# Recognizing the helical face of a bacterial HTH cro/C1-type protein

A lone tryptophan marked the binding site of the target, a bacterial HTH cro/C1-type domain-containing protein. The starting binder, a 76-residue miniprotein, laid three helices against the surrounding surface.

Target sequence: MEQNKNIYADARKKAGMTQAKASALMDTISEDRLARIEKDKVNVTPEDILEMAAAYKRPDLCNYYCAHECAIGKQEVPALKISQLSDIVLNMLASLNAMDEKKNRLIEITADGKITDDEIEDFAKIQSQLDRISILVDTLKLWVNQTLANGEINQEKYKEILAQLNK

Starting binder: GDRLDRFVRFLRSGDGSRRDFEDDFIIFLIRLRPLFNRFLKKIRSGDLTPEAFDDFKDELEDVFDDAFDAFFDYIR

Structure prediction before any mutation:
Amino acid sequence: MEQNKNIYADARKKAGMTQAKASALMDTISEDRLARIEKDKVNVTPEDILEMAAAYKRPDLCNYYCAHECAIGKQEVPALKISQLSDIVLNMLASLNAMDEKKNRLIEITADGKITDDEIEDFAKIQSQLDRISILVDTLKLWVNQTLANGEINQEKYKEILAQLNK
Amino acid sequence: GDRLDRFVRFLRSGDGSRRDFEDDFIIFLIRLRPLFNRFLKKIRSGDLTPEAFDDFKDELEDVFDDAFDAFFDYIR
Repeated sequence: MEQNKNIYADARKKAGMTQAKASALMDTISEDRLARIEKDKVNVTPEDILEMAAAYKRPDLCNYYCAHECAIGKQEVPALKISQLSDIVLNMLASLNAMDEKKNRLIEITADGKITDDEIEDFAKIQSQLDRISILVDTLKLWVNQTLANGEINQEKYKEILAQLNK
Repeated sequence: GDRLDRFVRFLRSGDGSRRDFEDDFIIFLIRLRPLFNRFLKKIRSGDLTPEAFDDFKDELEDVFDDAFDAFFDYIR
């Protein structure tokens, strides 16, 4: 089943690379170490992930490591799943509309500092919507990074426009 | 609305990175995340006012209106 398959081996194969070709693109991962990583015989490091993500054009491997394999990240980093841009945009708008319907309640709860029994349910619902928005923002970032990695958006033009907008 | 539906279908088609529209598409992508992050920051800090919420909505509408205008000018 998929859970018995090593994600890094899958990423290499989907990139169309042998272990020999992959390790040649990596400064710090030998072919032997890559084989051990793919057989679950050694733990990956963040540096291993950065090299594999770059070599395979898979920035999502960074989120996978943080969310599933890092002891701290398992508690603090939500697992992201790339979806279509249209779905990300529609879900962001839907979440905002849901919050807009509750905006007076949102403002009241965030300003008060006290949460009454009847506010606890609304507070929980608002926090859930905020968490969803935060995940959507992170998913958009991942979508952009993947799209740049695939060459589907011109990276130099992206950097130029980003620099112009941040002036 | 009908403009949103057509824009969403355009995004699904993968044509958003086309050469003639690419600059405006990139601007849309870049503007969207910081806007939501500033909004989330205000909520977390307790600084959200009715005016700040309305300003956020207006800025979000501007981001989408600019993208819609560019997209519909492109296909015209």

All complexes were modeled and all binding outcomes predicted from them, not measured. Substitutions were confined to the binder, and every residue numbered above 76 belongs to the target.

## Step 1: F36→K and K57→R

In helix 2, F36 rested against target M92, I133 and V137; in helix 3, K57 formed a salt bridge with D100. The predicted change in binding was a large decrease.

The variant could not be placed reliably, and the start remained the running best. Burying lysine's charge among nonpolar groups was the likelier cause, since arginine preserved the charge at 57.

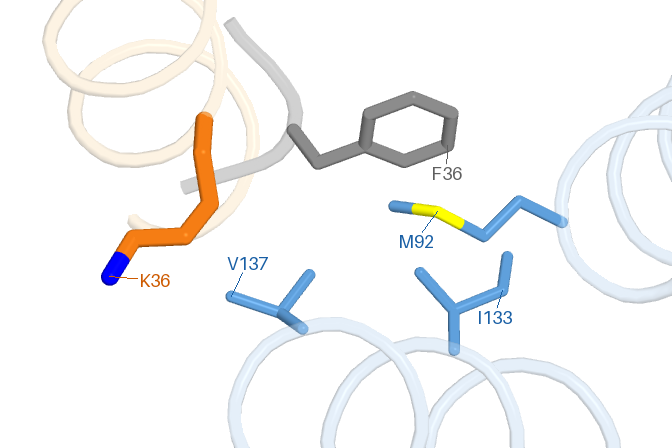
F36→K, overlaid on the earlier pose, with the old side chain gray, the new one orange, and target M92, I133 and V137 blue. The close-ups each come from a single predicted structure, whose polar contacts are dashed; the text counts only contacts that most of the models share.

## Step 2: R31→F and L40→A

Along helix 2, R31 grazed target L165, while L40 nestled against L130, I133 and S134. With these substitutions made, the running best remained by far the better predicted binder.

No dependable pose emerged. Alanine may have left a cavity at 40, although the added phenylalanine could also have contributed.

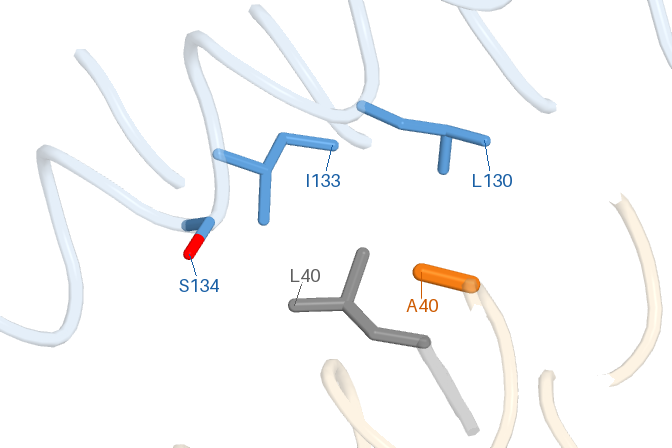
L40→A beside target L130, I133 and S134.

## Step 3: R12→H and D23→F

R12 in helix 1 hydrogen-bonded to target S86; D23 in helix 2 paired with K157 and touched I161. In the prediction, these substitutions greatly weakened binding.

H12 bonded to Q84 instead, F23 kept only I161, and binder F25 left I153. Losing the salt bridge plausibly loosened this end of the interface.

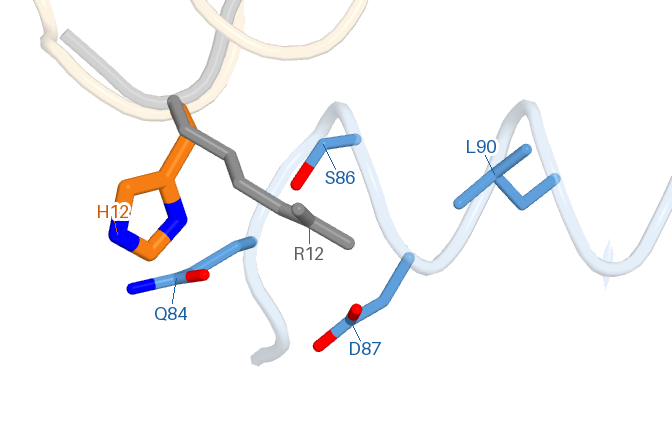
R12→H near target Q84, S86, D87 and L90.

## Step 4: D23→E, R33→I, K57→I and F64→I

D23 and K57 held salt bridges to target K157 and D100. R33 in helix 2 lay against V137 and the similarly charged K141, while F64 in helix 3 covered V89 and L93. Introducing all four substitutions sharply lowered predicted binding.

I33 met L140 and K141, but I64 only brushed L93. Both bridges vanished, as did another from binder E22 to K157. These losses probably outweighed any relief of charge repulsion.

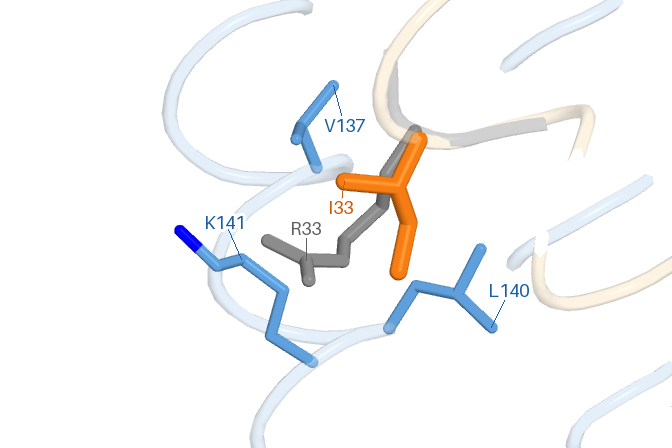
R33→I beside target V137, L140 and K141.

## Step 5: L29→W and L60→V

L29 in helix 2 sat against the target's tryptophan, W143, along with L85 and V144. L60 in helix 3 touched L96. The computed effect on binding was a steep decline.

The complex had no trustworthy arrangement. An indole ring may have been too bulky for leucine's niche, though the shortening at 60 was not tested separately.

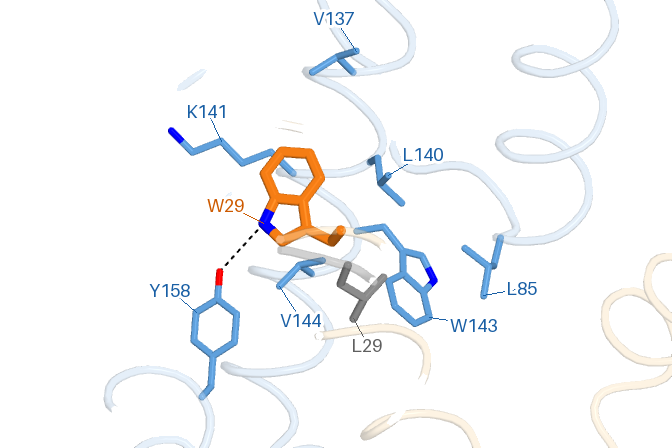
L29→W among target residues including L85, W143 and V144.

## Step 6: L48→F and P50→E

Loop residue L48 contacted target L106 and I107, and P50 in helix 3 shared I107. Once both were replaced, the running best was outperformed in predicted binding, and the variant took its place.

F48 retained both partners, while E50 formed a salt bridge with K103. Binder F53 gained L96, though K57 lay less closely against D100. A broader nonpolar surface and a complementary charge may both have helped.

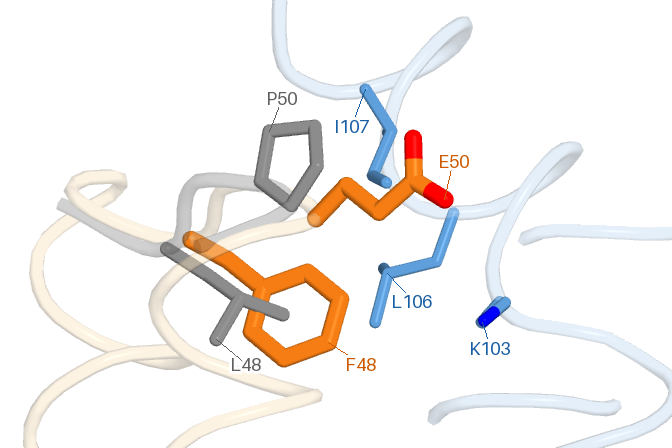
L48→F and P50→E with target K103, L106 and I107.

## Step 7: L4→I and F48→L

L4 in helix 1 leaned on target L93, and F48 covered L106 and I107. These substitutions weakened modeled binding and were dropped.

L48 kept the same partners, but I4 scarcely reached L93 and binder F53 lost L96. The ring at 48 may therefore have helped seat helix 3, although the change at 4 clouded that inference.

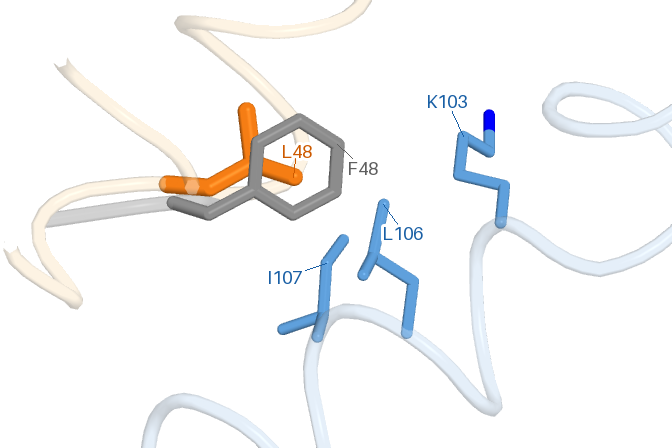
F48→L near target K103, L106 and I107.

## Step 8: P34→Q and I43→V

Within helix 2, P34 had no lasting target contact, while I43 met L106 and L130. Introducing the pair raised predicted binding, and both were carried forward.

Q34 hydrogen-bonded to target N166, and V43 preserved isoleucine's contacts. The new bond offered one explanation. Removing a mid-helix proline, which cannot donate a backbone hydrogen bond, offered another.

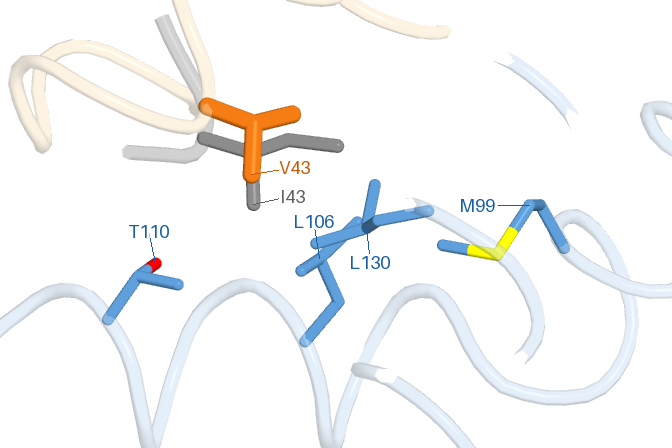
I43→V among target M99, L106, T110 and L130.

## Step 9: F25→W, I26→M, Q34→Y and L40→Q

On helix 2, F25 touched target L85, W143 and I153, and I26 lay among I153, K157, Y158 and I161. Q34 bonded to N166, and L40 met L130, I133 and S134. The predicted result was a large loss of binding.

M26 kept its neighbors, but W25 retained only L85 and Y34 lost the bond. Q40 hydrogen-bonded to S134 while abandoning L130 and I133. The new polar contacts apparently could not repay the combined losses.

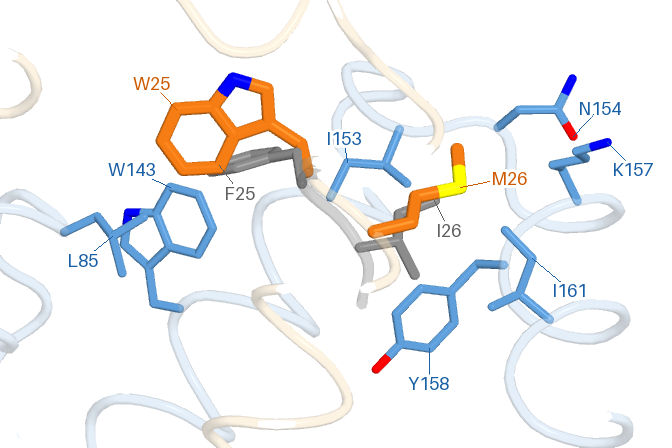
I26→M and F25→W with target L85, W143, I153, N154, K157, Y158 and I161.

## Step 10: D15→E, F25→L, E51→D and F53→Y

Neither D15, in a loop, nor E51, in helix 3, consistently touched the target. F25 met L85, W143 and I153, while F53 in helix 3 met L96, D100 and K103. With these substitutions, the running best was surpassed as a predicted binder, and all four were kept.

Y53 hydrogen-bonded to D100 while staying against K103. L25 made only glancing contacts, and E15 and D51 remained unengaged. Tyrosine's hydroxyl, suited to this charged patch, was the most visible explanation, though it was not isolated.

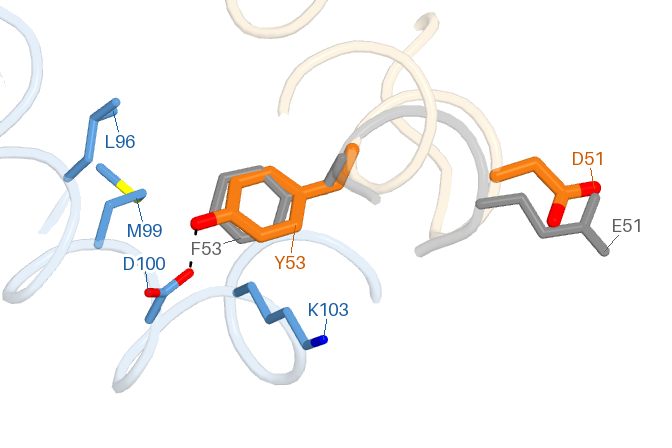
F53→Y and E51→D with target L96, M99, D100 and K103.

## Step 11: R12→I, L32→T, F48→M and K57→I

R12 now bonded to target S86 and paired with D87, while K57 paired with D100. L32 in helix 2 touched M92 and L140, and F48 covered L106 and I107. Together, the substitutions severely weakened computed binding.

T32 kept its partners, but M48 merely skimmed its patch, and the isoleucines gave up the hydrogen bond and both bridges. Lost charge pairing and looser packing probably shared the blame.

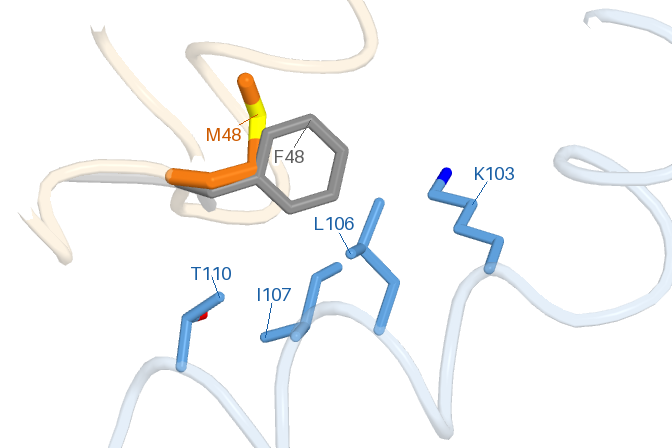
F48→M near target K103, L106, I107 and T110.

## Step 12: F28→I, I30→D, L40→D and K57→R

In helix 2, F28 touched target V89, I30 fitted among Y158, I161, L162 and L165, and L40 adjoined L130 and I133. K57 paired with D100. Introducing this set lowered expected binding drastically.

No reliable complex was obtained. Two carboxylates facing nonpolar patches would be costly to strip of water, which likely accounted for much of the decline.

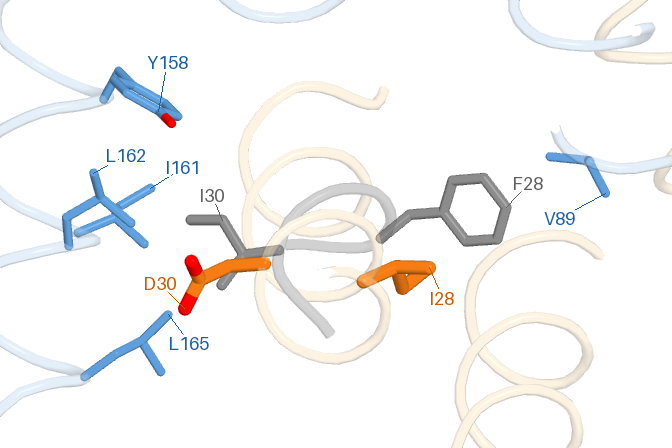
I30→D and F28→I with target V89, Y158, I161, L162 and L165.

## Step 13: I26→V and F36→D

I26 contacted target I153, K157, Y158 and I161, while F36 spanned M92, L96, I133 and V137. The modeled change in binding was a large decrease.

V26 lost K157, and D36 lost L96 and I133. Together with step 1, this suggested that the pocket around 36 disfavored either charge, although both variants carried a second substitution.

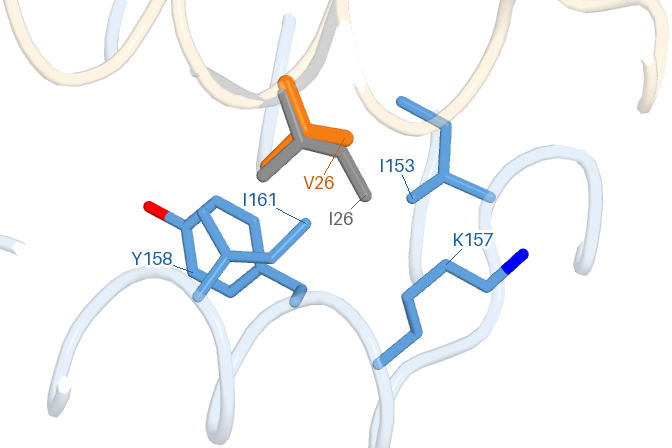
I26→V among target I153, K157, Y158 and I161.

## Step 14: F28→Y and G46→S

F28 rested on target V89, and loop residue G46 lightly touched T110. After these substitutions, the running best was still much the stronger predicted binder.

Neither new residue held a target contact; binder L29 also lost V144, and L32 lost L140. A hydroxyl near a nonpolar surface, or a less flexible loop, may have displaced helix 2.

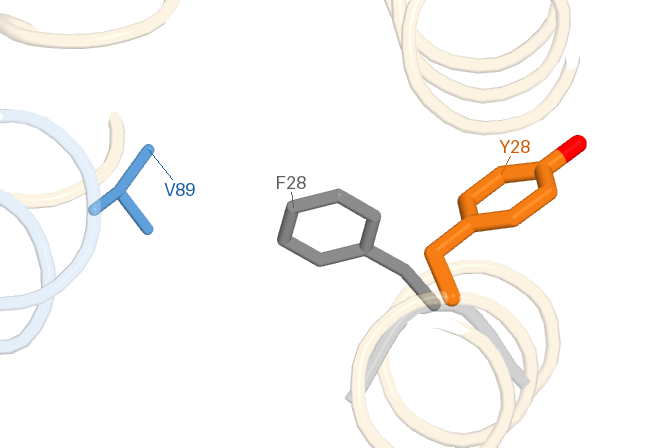
F28→Y beside target V89.

## Step 15: L4→K, L11→M, R33→A and G46→S

In helix 1, L4 met target L93, and L11 met L85 and S86. R33 lay along V137 and K141, and G46 grazed T110. These substitutions weakened predicted binding and were not kept.

K4 retained L93, M11 exchanged S86 for V89, A33 lost V137, and S46 had no steady partner. The contacts singled out no cause. G46→S also appeared in the larger decline of step 14, hinting that F28→Y had contributed there.

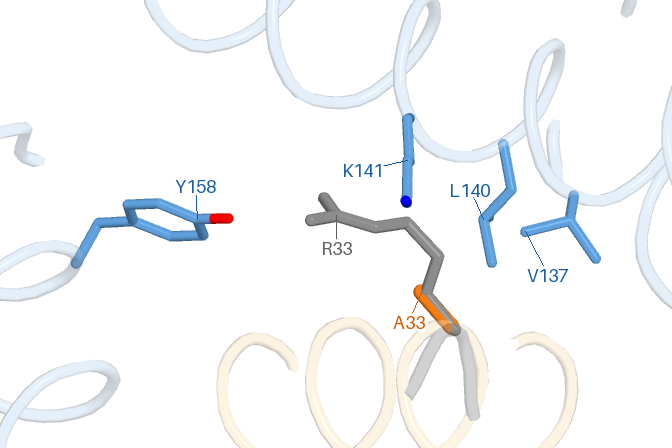
R33→A near target V137, L140, K141 and Y158.

## The resulting binder

The best design overall came from step 10 and was predicted to bind far better than the start. It carried D15→E, F25→L, P34→Q, I43→V, L48→F, P50→E, E51→D and F53→Y.

Final binder: GDRLDRFVRFLRSGEGSRRDFEDDLIIFLIRLRQLFNRFLKKVRSGDFTEDAYDDFKDELEDVFDDAFDAFFDYIR

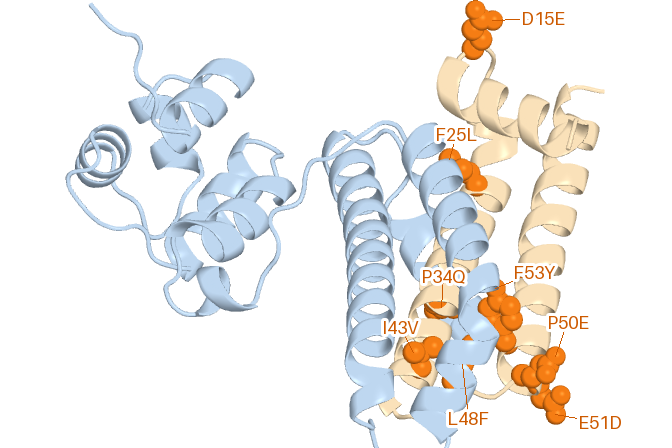
The final complex, with the target pale blue, the binder pale orange, and side chains that differ from the start as orange spheres.

## What the target favored

The predictions favored a nonpolar core along helix 2: aliphatic side chains at 26, 29, 30, 32, 40 and 43, and phenylalanines at 28 and 36. L4, L11, F48, F56 and F64 extended that surface. Bulk was not needed everywhere, since smaller residues were accommodated at 25 and 43.

Around the core, the favored designs matched polar partners: binder R12 with target S86 and D87, D23 with K157, Q34 with N166, and both Y53 and K57 with D100.

Because substitutions came in groups, individual preferences remained inferences. On that basis, the predictions argued against charge at 30 or 36, a small or polar residue at 40, tryptophan at 29, a hydroxyl at 28, and trading the flanking salt bridges for hydrophobic side chains.